# A nanobody against an SCP2 domain protein

The target is an SCP2 domain-containing protein from Alphaproteobacteria, and the sequence shown may be just one domain of it.

Target sequence: MRYLPRVPITGQSVAQTPGKASGSGATDRRNKMSDVIDGAVAALQNKLSGGFDGTAKFVIPGEGALMIDGAGVRAGDEEADVTLTADAETFKAILDGELNPTAAFMGGKLSVDGNMGLAMQLGSALA

The binder is a nanobody (VHH), numbered sequentially along its chain rather than by an antibody scheme.

Starting sequence: QVQLQESGGGLVQAGGSLRLSCAASGRTFGIIAMGWFRQAPGTEREFVAAIRWIGGSTYYADSVKGRFTISIDKAKNTVYLQMNSLKPEDTAVYYCAAVRADYGKLNYRYWGQGTQVTVSS

The site includes a helical stretch bearing target T102, F105 and M106, a short strand with V112 and D113, and a further helical surface with M116, M120 and S124. Every structure and binding effect described here is computed, not measured. Each variant is built on the template, the best design so far, and changed positions always belong to the binder.

## The CDR loops around the site

The first variant changes A to G at position 98 and R to G at position 109, both in CDR3. A98 grazes target M106, while R109 lies against target M106 and G108. Predicted affinity stands far below the template's, and no reliable pose emerges. Glycine removes side-chain surface and adds flexibility, either of which could unsettle the loop.

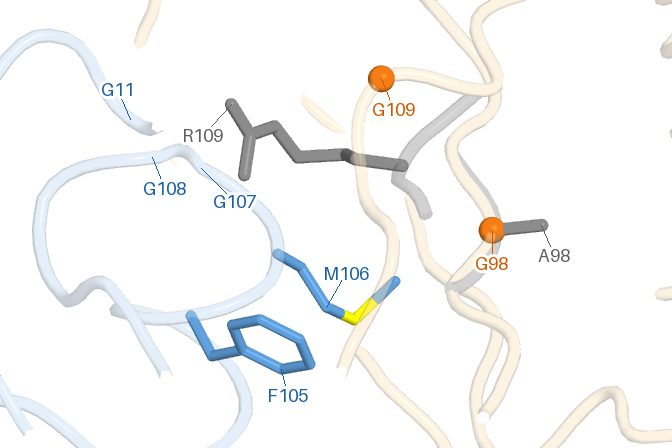
R to G at 109 and A to G at 98, overlaid on the earlier pose near target F105 to G108, with old side chains gray, new ones orange and target residues blue. These views use one predicted model apiece and draw its polar contacts as dashes; the text goes by what most predictions agree on, which may be fewer bonds.

Next come R to G at position 52 and N to E at position 107. R52 touches target M120 and hydrogen-bonds to S124; N107 bonds to the backbone of target V112 and touches M116. The pair produces looser predicted binding, with an uncertain placement. Glutamate cannot donate a hydrogen bond as asparagine does, which may matter, though the arginine's contacts are removed too.

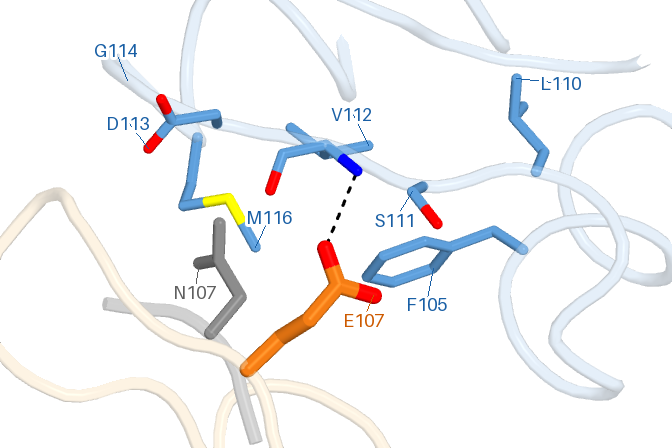
N to E at 107, with target V112, G114 and M116.

A variant combines A to S at position 33, Y to L at position 59 and N to P at position 107. A33 brushes target T102 and M106, Y59 rests against target N100 and T102, and N107 holds the target strand. Modelled binding deteriorates, and the pose is unresolved. Neither leucine nor proline has a polar side chain, and proline may also distort CDR3.

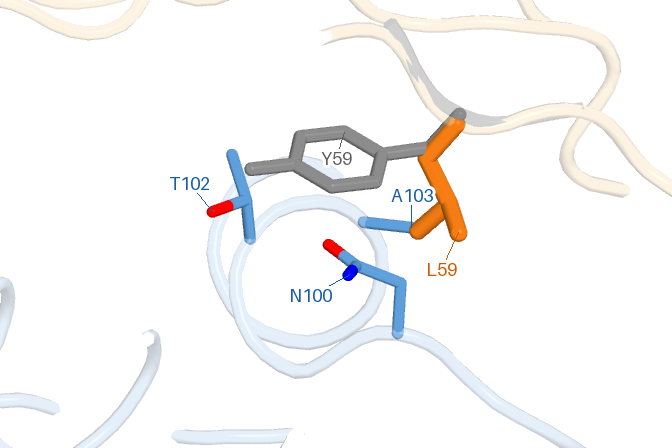
Y to L at 59, overlaid on the earlier pose beside target N100, T102 and A103.

The changes Y to H at position 59, V to T at position 99 and N to K at position 107 revisit two of those contacts and add V99, which meets target F105 and M106. Expected affinity falls well below the template's, without a dependable structure. Threonine would put a hydroxyl against a nonpolar patch, but it cannot be blamed separately.

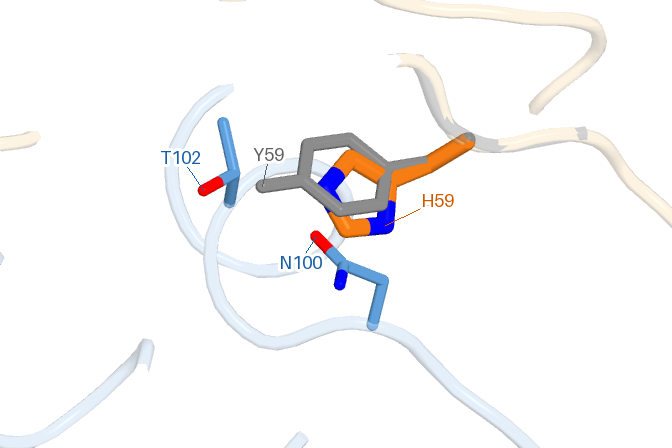
Y to H at 59, overlaid on the earlier pose with target N100 and T102.

Another variant changes M to V at position 34 and A to L at position 101. M34 is marginal to target M106, and A101 contacts target M116. The prediction is looser binding, with no clear placement. Leucine may need more room than alanine leaves, or valine may disturb the nanobody core, where residue 34 usually points.

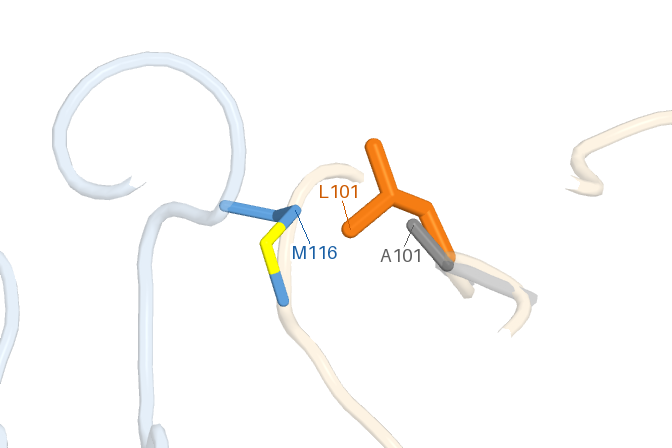
A to L at 101, overlaid on the earlier pose next to target M116.

N to L at position 107 and R to H at position 109 replace the residues facing target V112 and M116, and target M106 and G108, respectively. Computed binding weakens and the pose is in doubt. Leucine lacks the amide that bonds to the strand, and histidine lacks arginine's reach, so both may contribute.

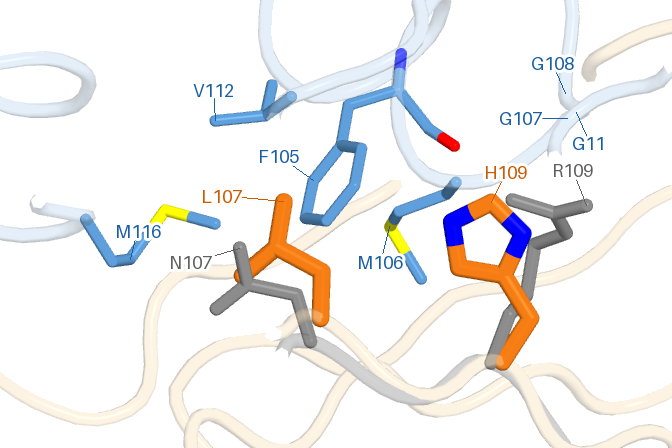
R to H at 109 and N to L at 107, overlaid on the earlier pose with target M106, G108, V112 and M116.

## CDR2 and the surface around target T102

The following variant has A to F at position 50, Y to T at position 59 and K to S at position 105. A50 only skims target M106, Y59 covers target N100 and T102, and K105 is just within reach of target G114. Predicted affinity stands below the template's. With no trustworthy pose, crowding by the phenylalanine is only one possible explanation.

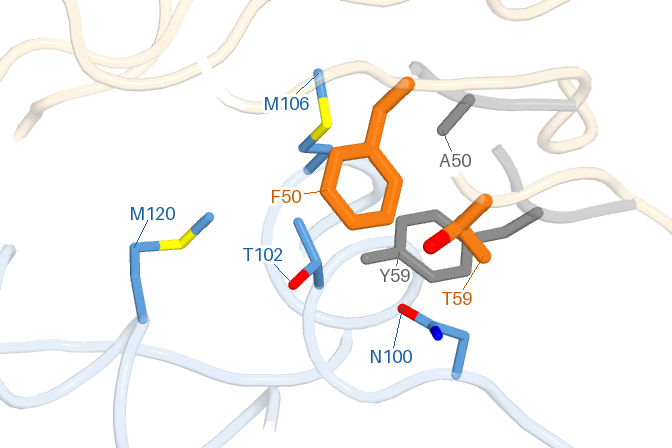
A to F at 50 and Y to T at 59, with target N100, T102 and M106.

R to E at position 52 is paired with L to K at position 106. R52 reaches target M120 and S124, whereas L106 has no lasting target contact. The pair produces tighter predicted binding and becomes the template. E52 hydrogen-bonds to target T102, and the backbone of binder K105 bonds to that of target G114, although K106 makes no consistent contact. The new bonds may explain the gain, but the two changes cannot be separated.

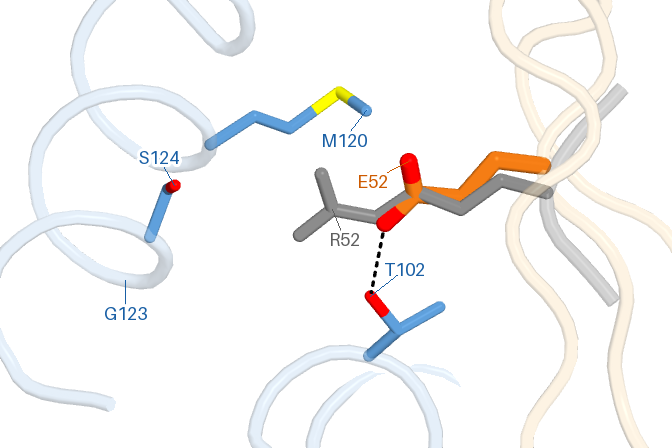
R to E at 52, with target T102, M120 and S124.

On this template, V to E at position 99 accompanies K to S at position 105. V99 sits against target F105 and M106, and K105 makes its backbone bond to target G114. Modelled binding deteriorates sharply, and no credible pose remains. Burying a charge against phenylalanine and methionine is the likelier cost, since serine could in principle keep a backbone bond.

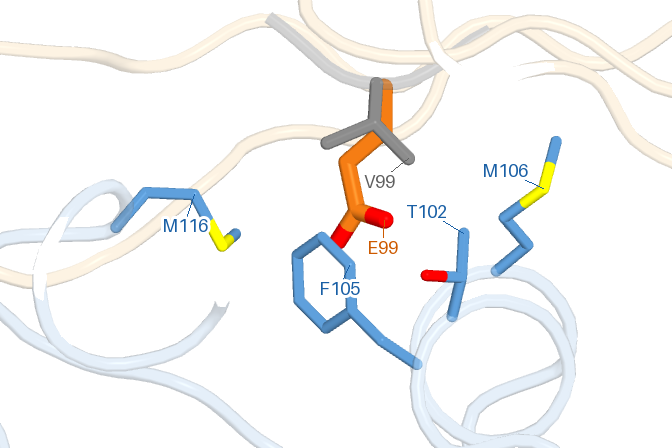
V to E at 99, overlaid on the earlier pose with target F105 and M106.

The next changes are Y to S at position 59, N to V at position 107 and R to Y at position 109. Y59 contacts target N100 and T102. N107 now bonds to the backbone of target V112 and G114 and touches F105 and M116, while R109 lies along target F105, M106 and G108. Expected affinity drops below the template's. S59 bonds to target T102 and Y109 to the backbone of target F105, but V107 has no persistent contact. Losing the asparagine's hold plausibly outweighs the additions.

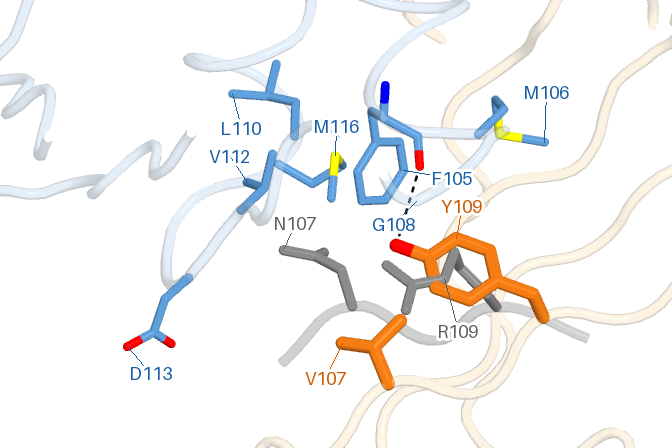
R to Y at 109 and N to V at 107, with target F105, M106, G108, V112 and M116.

A to I at position 33 is combined with Y to H at position 59. The alanine hardly reaches target T102 and M106, and the tyrosine leans on target N100 and T102. Together the changes give tighter predicted binding, and both carry forward. I33 settles against target M106, and H59 touches and hydrogen-bonds to target T102. Elsewhere, binder I32 gains target F105 and R109 gains the backbone of target L110, while the K105 backbone bond, N107's contact with target M116 and R109's with target M106 lapse. Better filling and polar pairing may both help. The earlier loss with H59 therefore may have come from its companion changes.

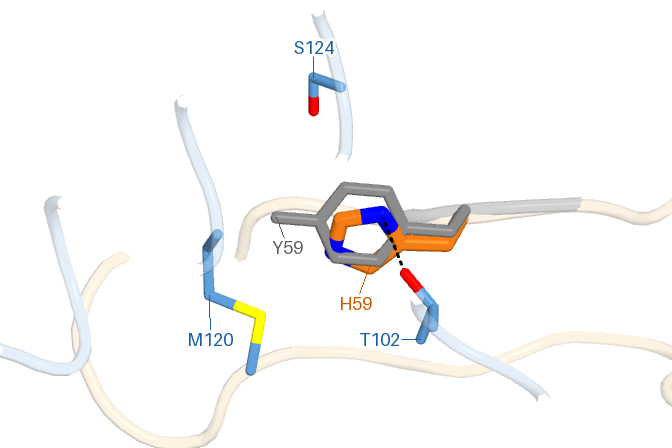
Y to H at 59, with the old binder overlaid on the new pose near target T102, M120 and S124.

## Around target F105 and M106

A variant changes S to K at position 57 and V to I at position 99. S57 has no regular partner, and V99 contacts target F105 and M106. Predicted binding is essentially unchanged, so the template stays. K57 bonds to target S124 and I99 keeps the valine's partners, but binder I32 loses target F105 and R109 loses target G108 and L110. Gains and losses may cancel.

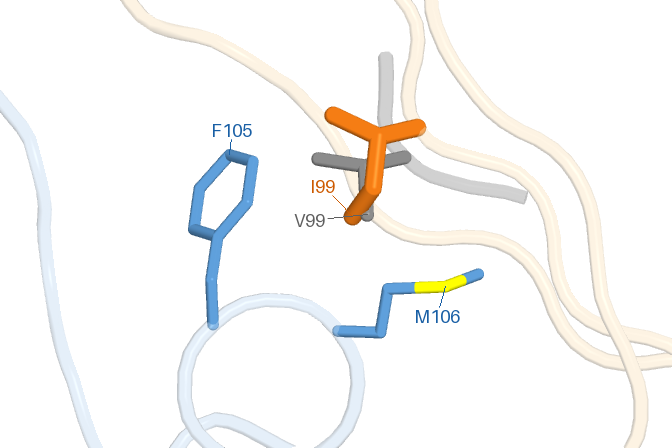
V to I at 99, with target F105 and M106.

K to Q at position 105 comes with R to P at position 109. In this template K105 touches target D113, and R109 bonds to the backbone of target F105 and L110 beside G108. Computed affinity stands below the template's. Q105 finds no stable partner and P109 merely grazes target M106. Proline cannot donate hydrogen bonds, a likely part of the cost.

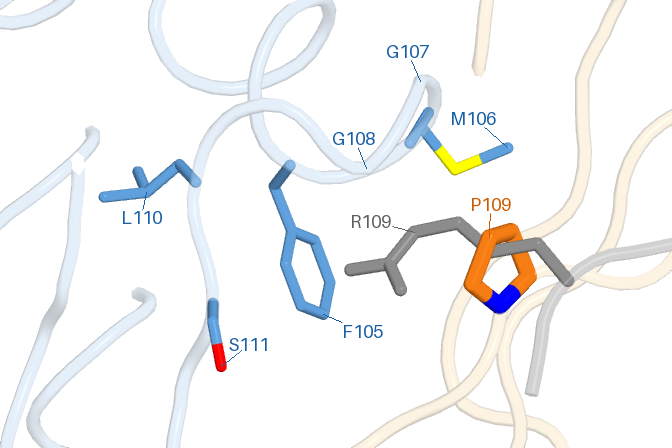
R to P at 109, with target F105, M106, G108 and L110.

Next are G to L at position 35, E to F at position 52 and R to V at position 109. G35 is at the fringe of target M106, E52 now only brushes target M120, and R109 bonds to the target backbone. The result is much looser predicted binding, with no settled pose. Valine gives up the side-chain bonding, and the two bulky additions may crowd the interface.

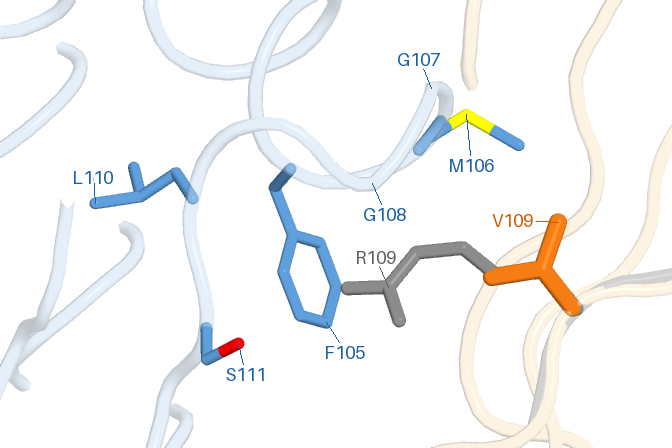
R to V at 109, overlaid on the earlier pose with target F105, G108 and L110.

Another variant has I to L at position 33, G to Y at position 35 and R to L at position 109. I33 contacts target M106, G35 scarcely does, and R109 holds the backbone of target F105 and L110. Modelled binding deteriorates greatly, and placement is again unreliable. Both variants that enlarge position 35 suffer large losses, suggesting little room there, although both also remove R109.

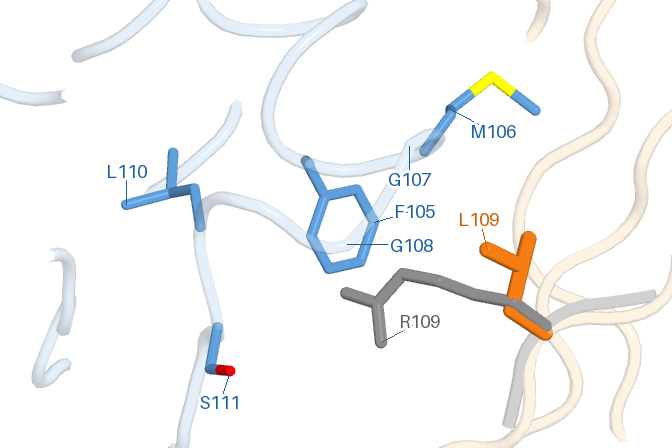
R to L at 109, overlaid on the earlier pose with target F105, G108 and L110.

A to Y at position 50 is joined by R to N at position 109. A50 lightly touches target T102 and M106, and R109 has the same backbone bonds. Expected affinity is lower than the template's. Y50 bonds to target N100 and contacts T102 and M106, N109 bonds to the backbone of target F105 and M106, and binder E44 forms a salt bridge with target K109. However, binder H59 loses target T102 and I32 loses target F105. The tyrosine may displace useful contacts while making its own.

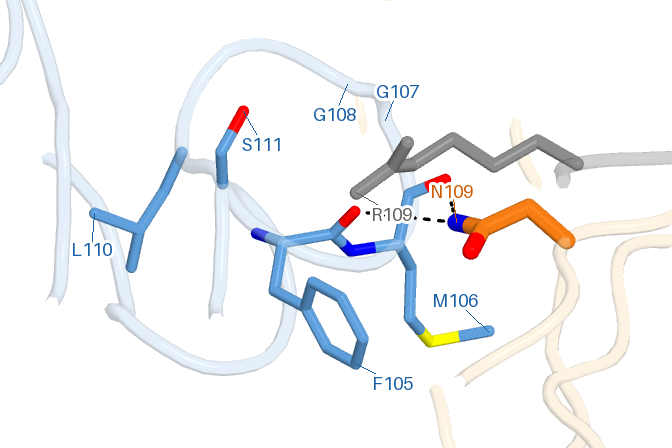
R to N at 109, with target F105, M106, G108 and L110.

## The edges near target G114 and M116

S to K at position 57 and V to I at position 99 return, now with K to G at position 105. S57 is free of the target, V99 meets target F105 and M106, and K105 touches target D113. The combination produces tighter predicted binding and becomes the template. As before, K57 bonds to target S124, I99 keeps the nonpolar contacts, and the same I32 and R109 contacts lapse. Now, though, G105 pairs backbone to backbone with target G114, N107 regains target M116 and R109 regains target M106. Because the other two changes were neutral together, glycine accounts for the gain in this background, perhaps by letting the loop approach the target backbone more easily.

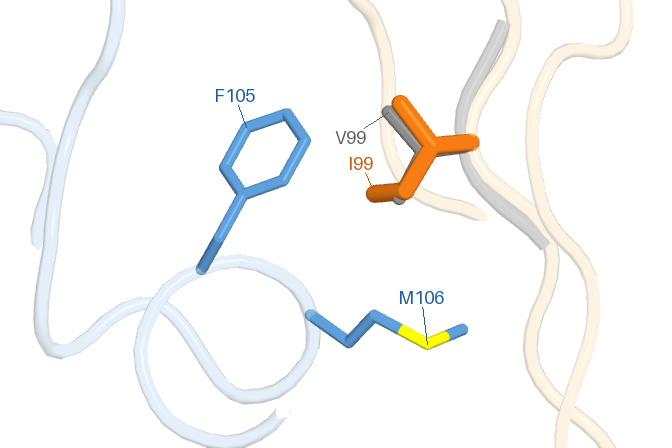
V to I at 99, with the old binder overlaid on the new pose beside target F105 and M106.

A further variant changes I to L at position 32, I to G at position 54 and G to D at position 55. I32 contacts target M116, while the other two have no sustained contact. Predicted binding weakens. L32 still meets target M116, G54 and D55 stay clear, and binder I33 gains target T102. The contacts do not explain the loss.

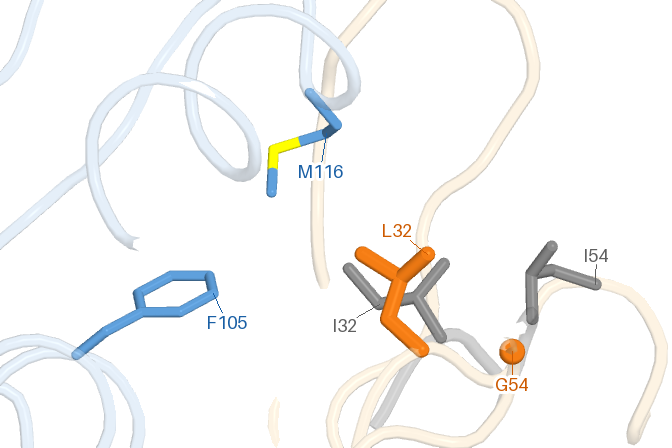
I to L at 32 and I to G at 54, with target F105 and M116.

## What the target asks of a binder

The best design carries I33, E52, K57, H59, I99, G105 and K106. Its predicted binding is far stronger than the starting design's, and its modelled interface is moderately confident.

Final sequence: QVQLQESGGGLVQAGGSLRLSCAASGRTFGIIIMGWFRQAPGTEREFVAAIEWIGGKTHYADSVKGRFTISIDKAKNTVYLQMNSLKPEDTAVYYCAAIRADYGGKNYRYWGQGTQVTVSS

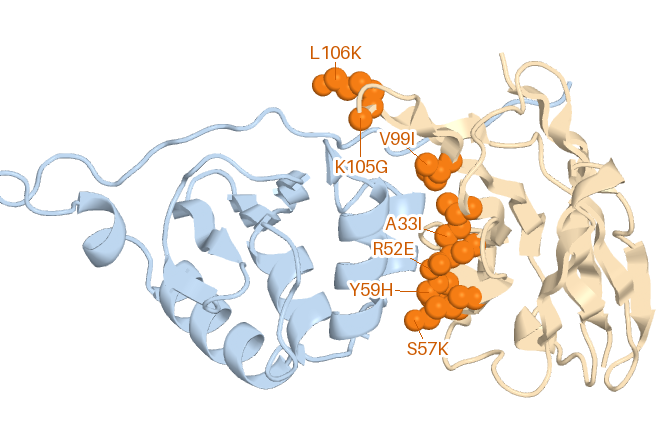
The final complex, with the target pale blue, the binder pale orange and side chains that differ from the start as orange spheres.

The predictions favor nonpolar cover for the target's F105 and M106. Binder I99 meets both, and I33 and framework F37 add to the cover of M106. Nearby, binder F47 meets target A103 and I32 meets target M116. Position 99 accepts valine or isoleucine, whereas variants with polar or charged residues there fare much worse.

Around this patch, the predictions favor polar partners. Binder N107 bonds to the backbone of target V112, and R109 to that of target F105 and M106. Every variant replacing either loses predicted affinity, though always alongside other changes. Binder H59 pairs with target T102, K57 with target S124 and K106 with target D113, while E52 ends up against target M120. Glycine at position 105 suits the backbone pairing with target G114.

The predictions argue against polarity at position 99, bulk at positions 35 and 50, and giving up N107 or R109, with the caution that each of these lessons rests on combined changes.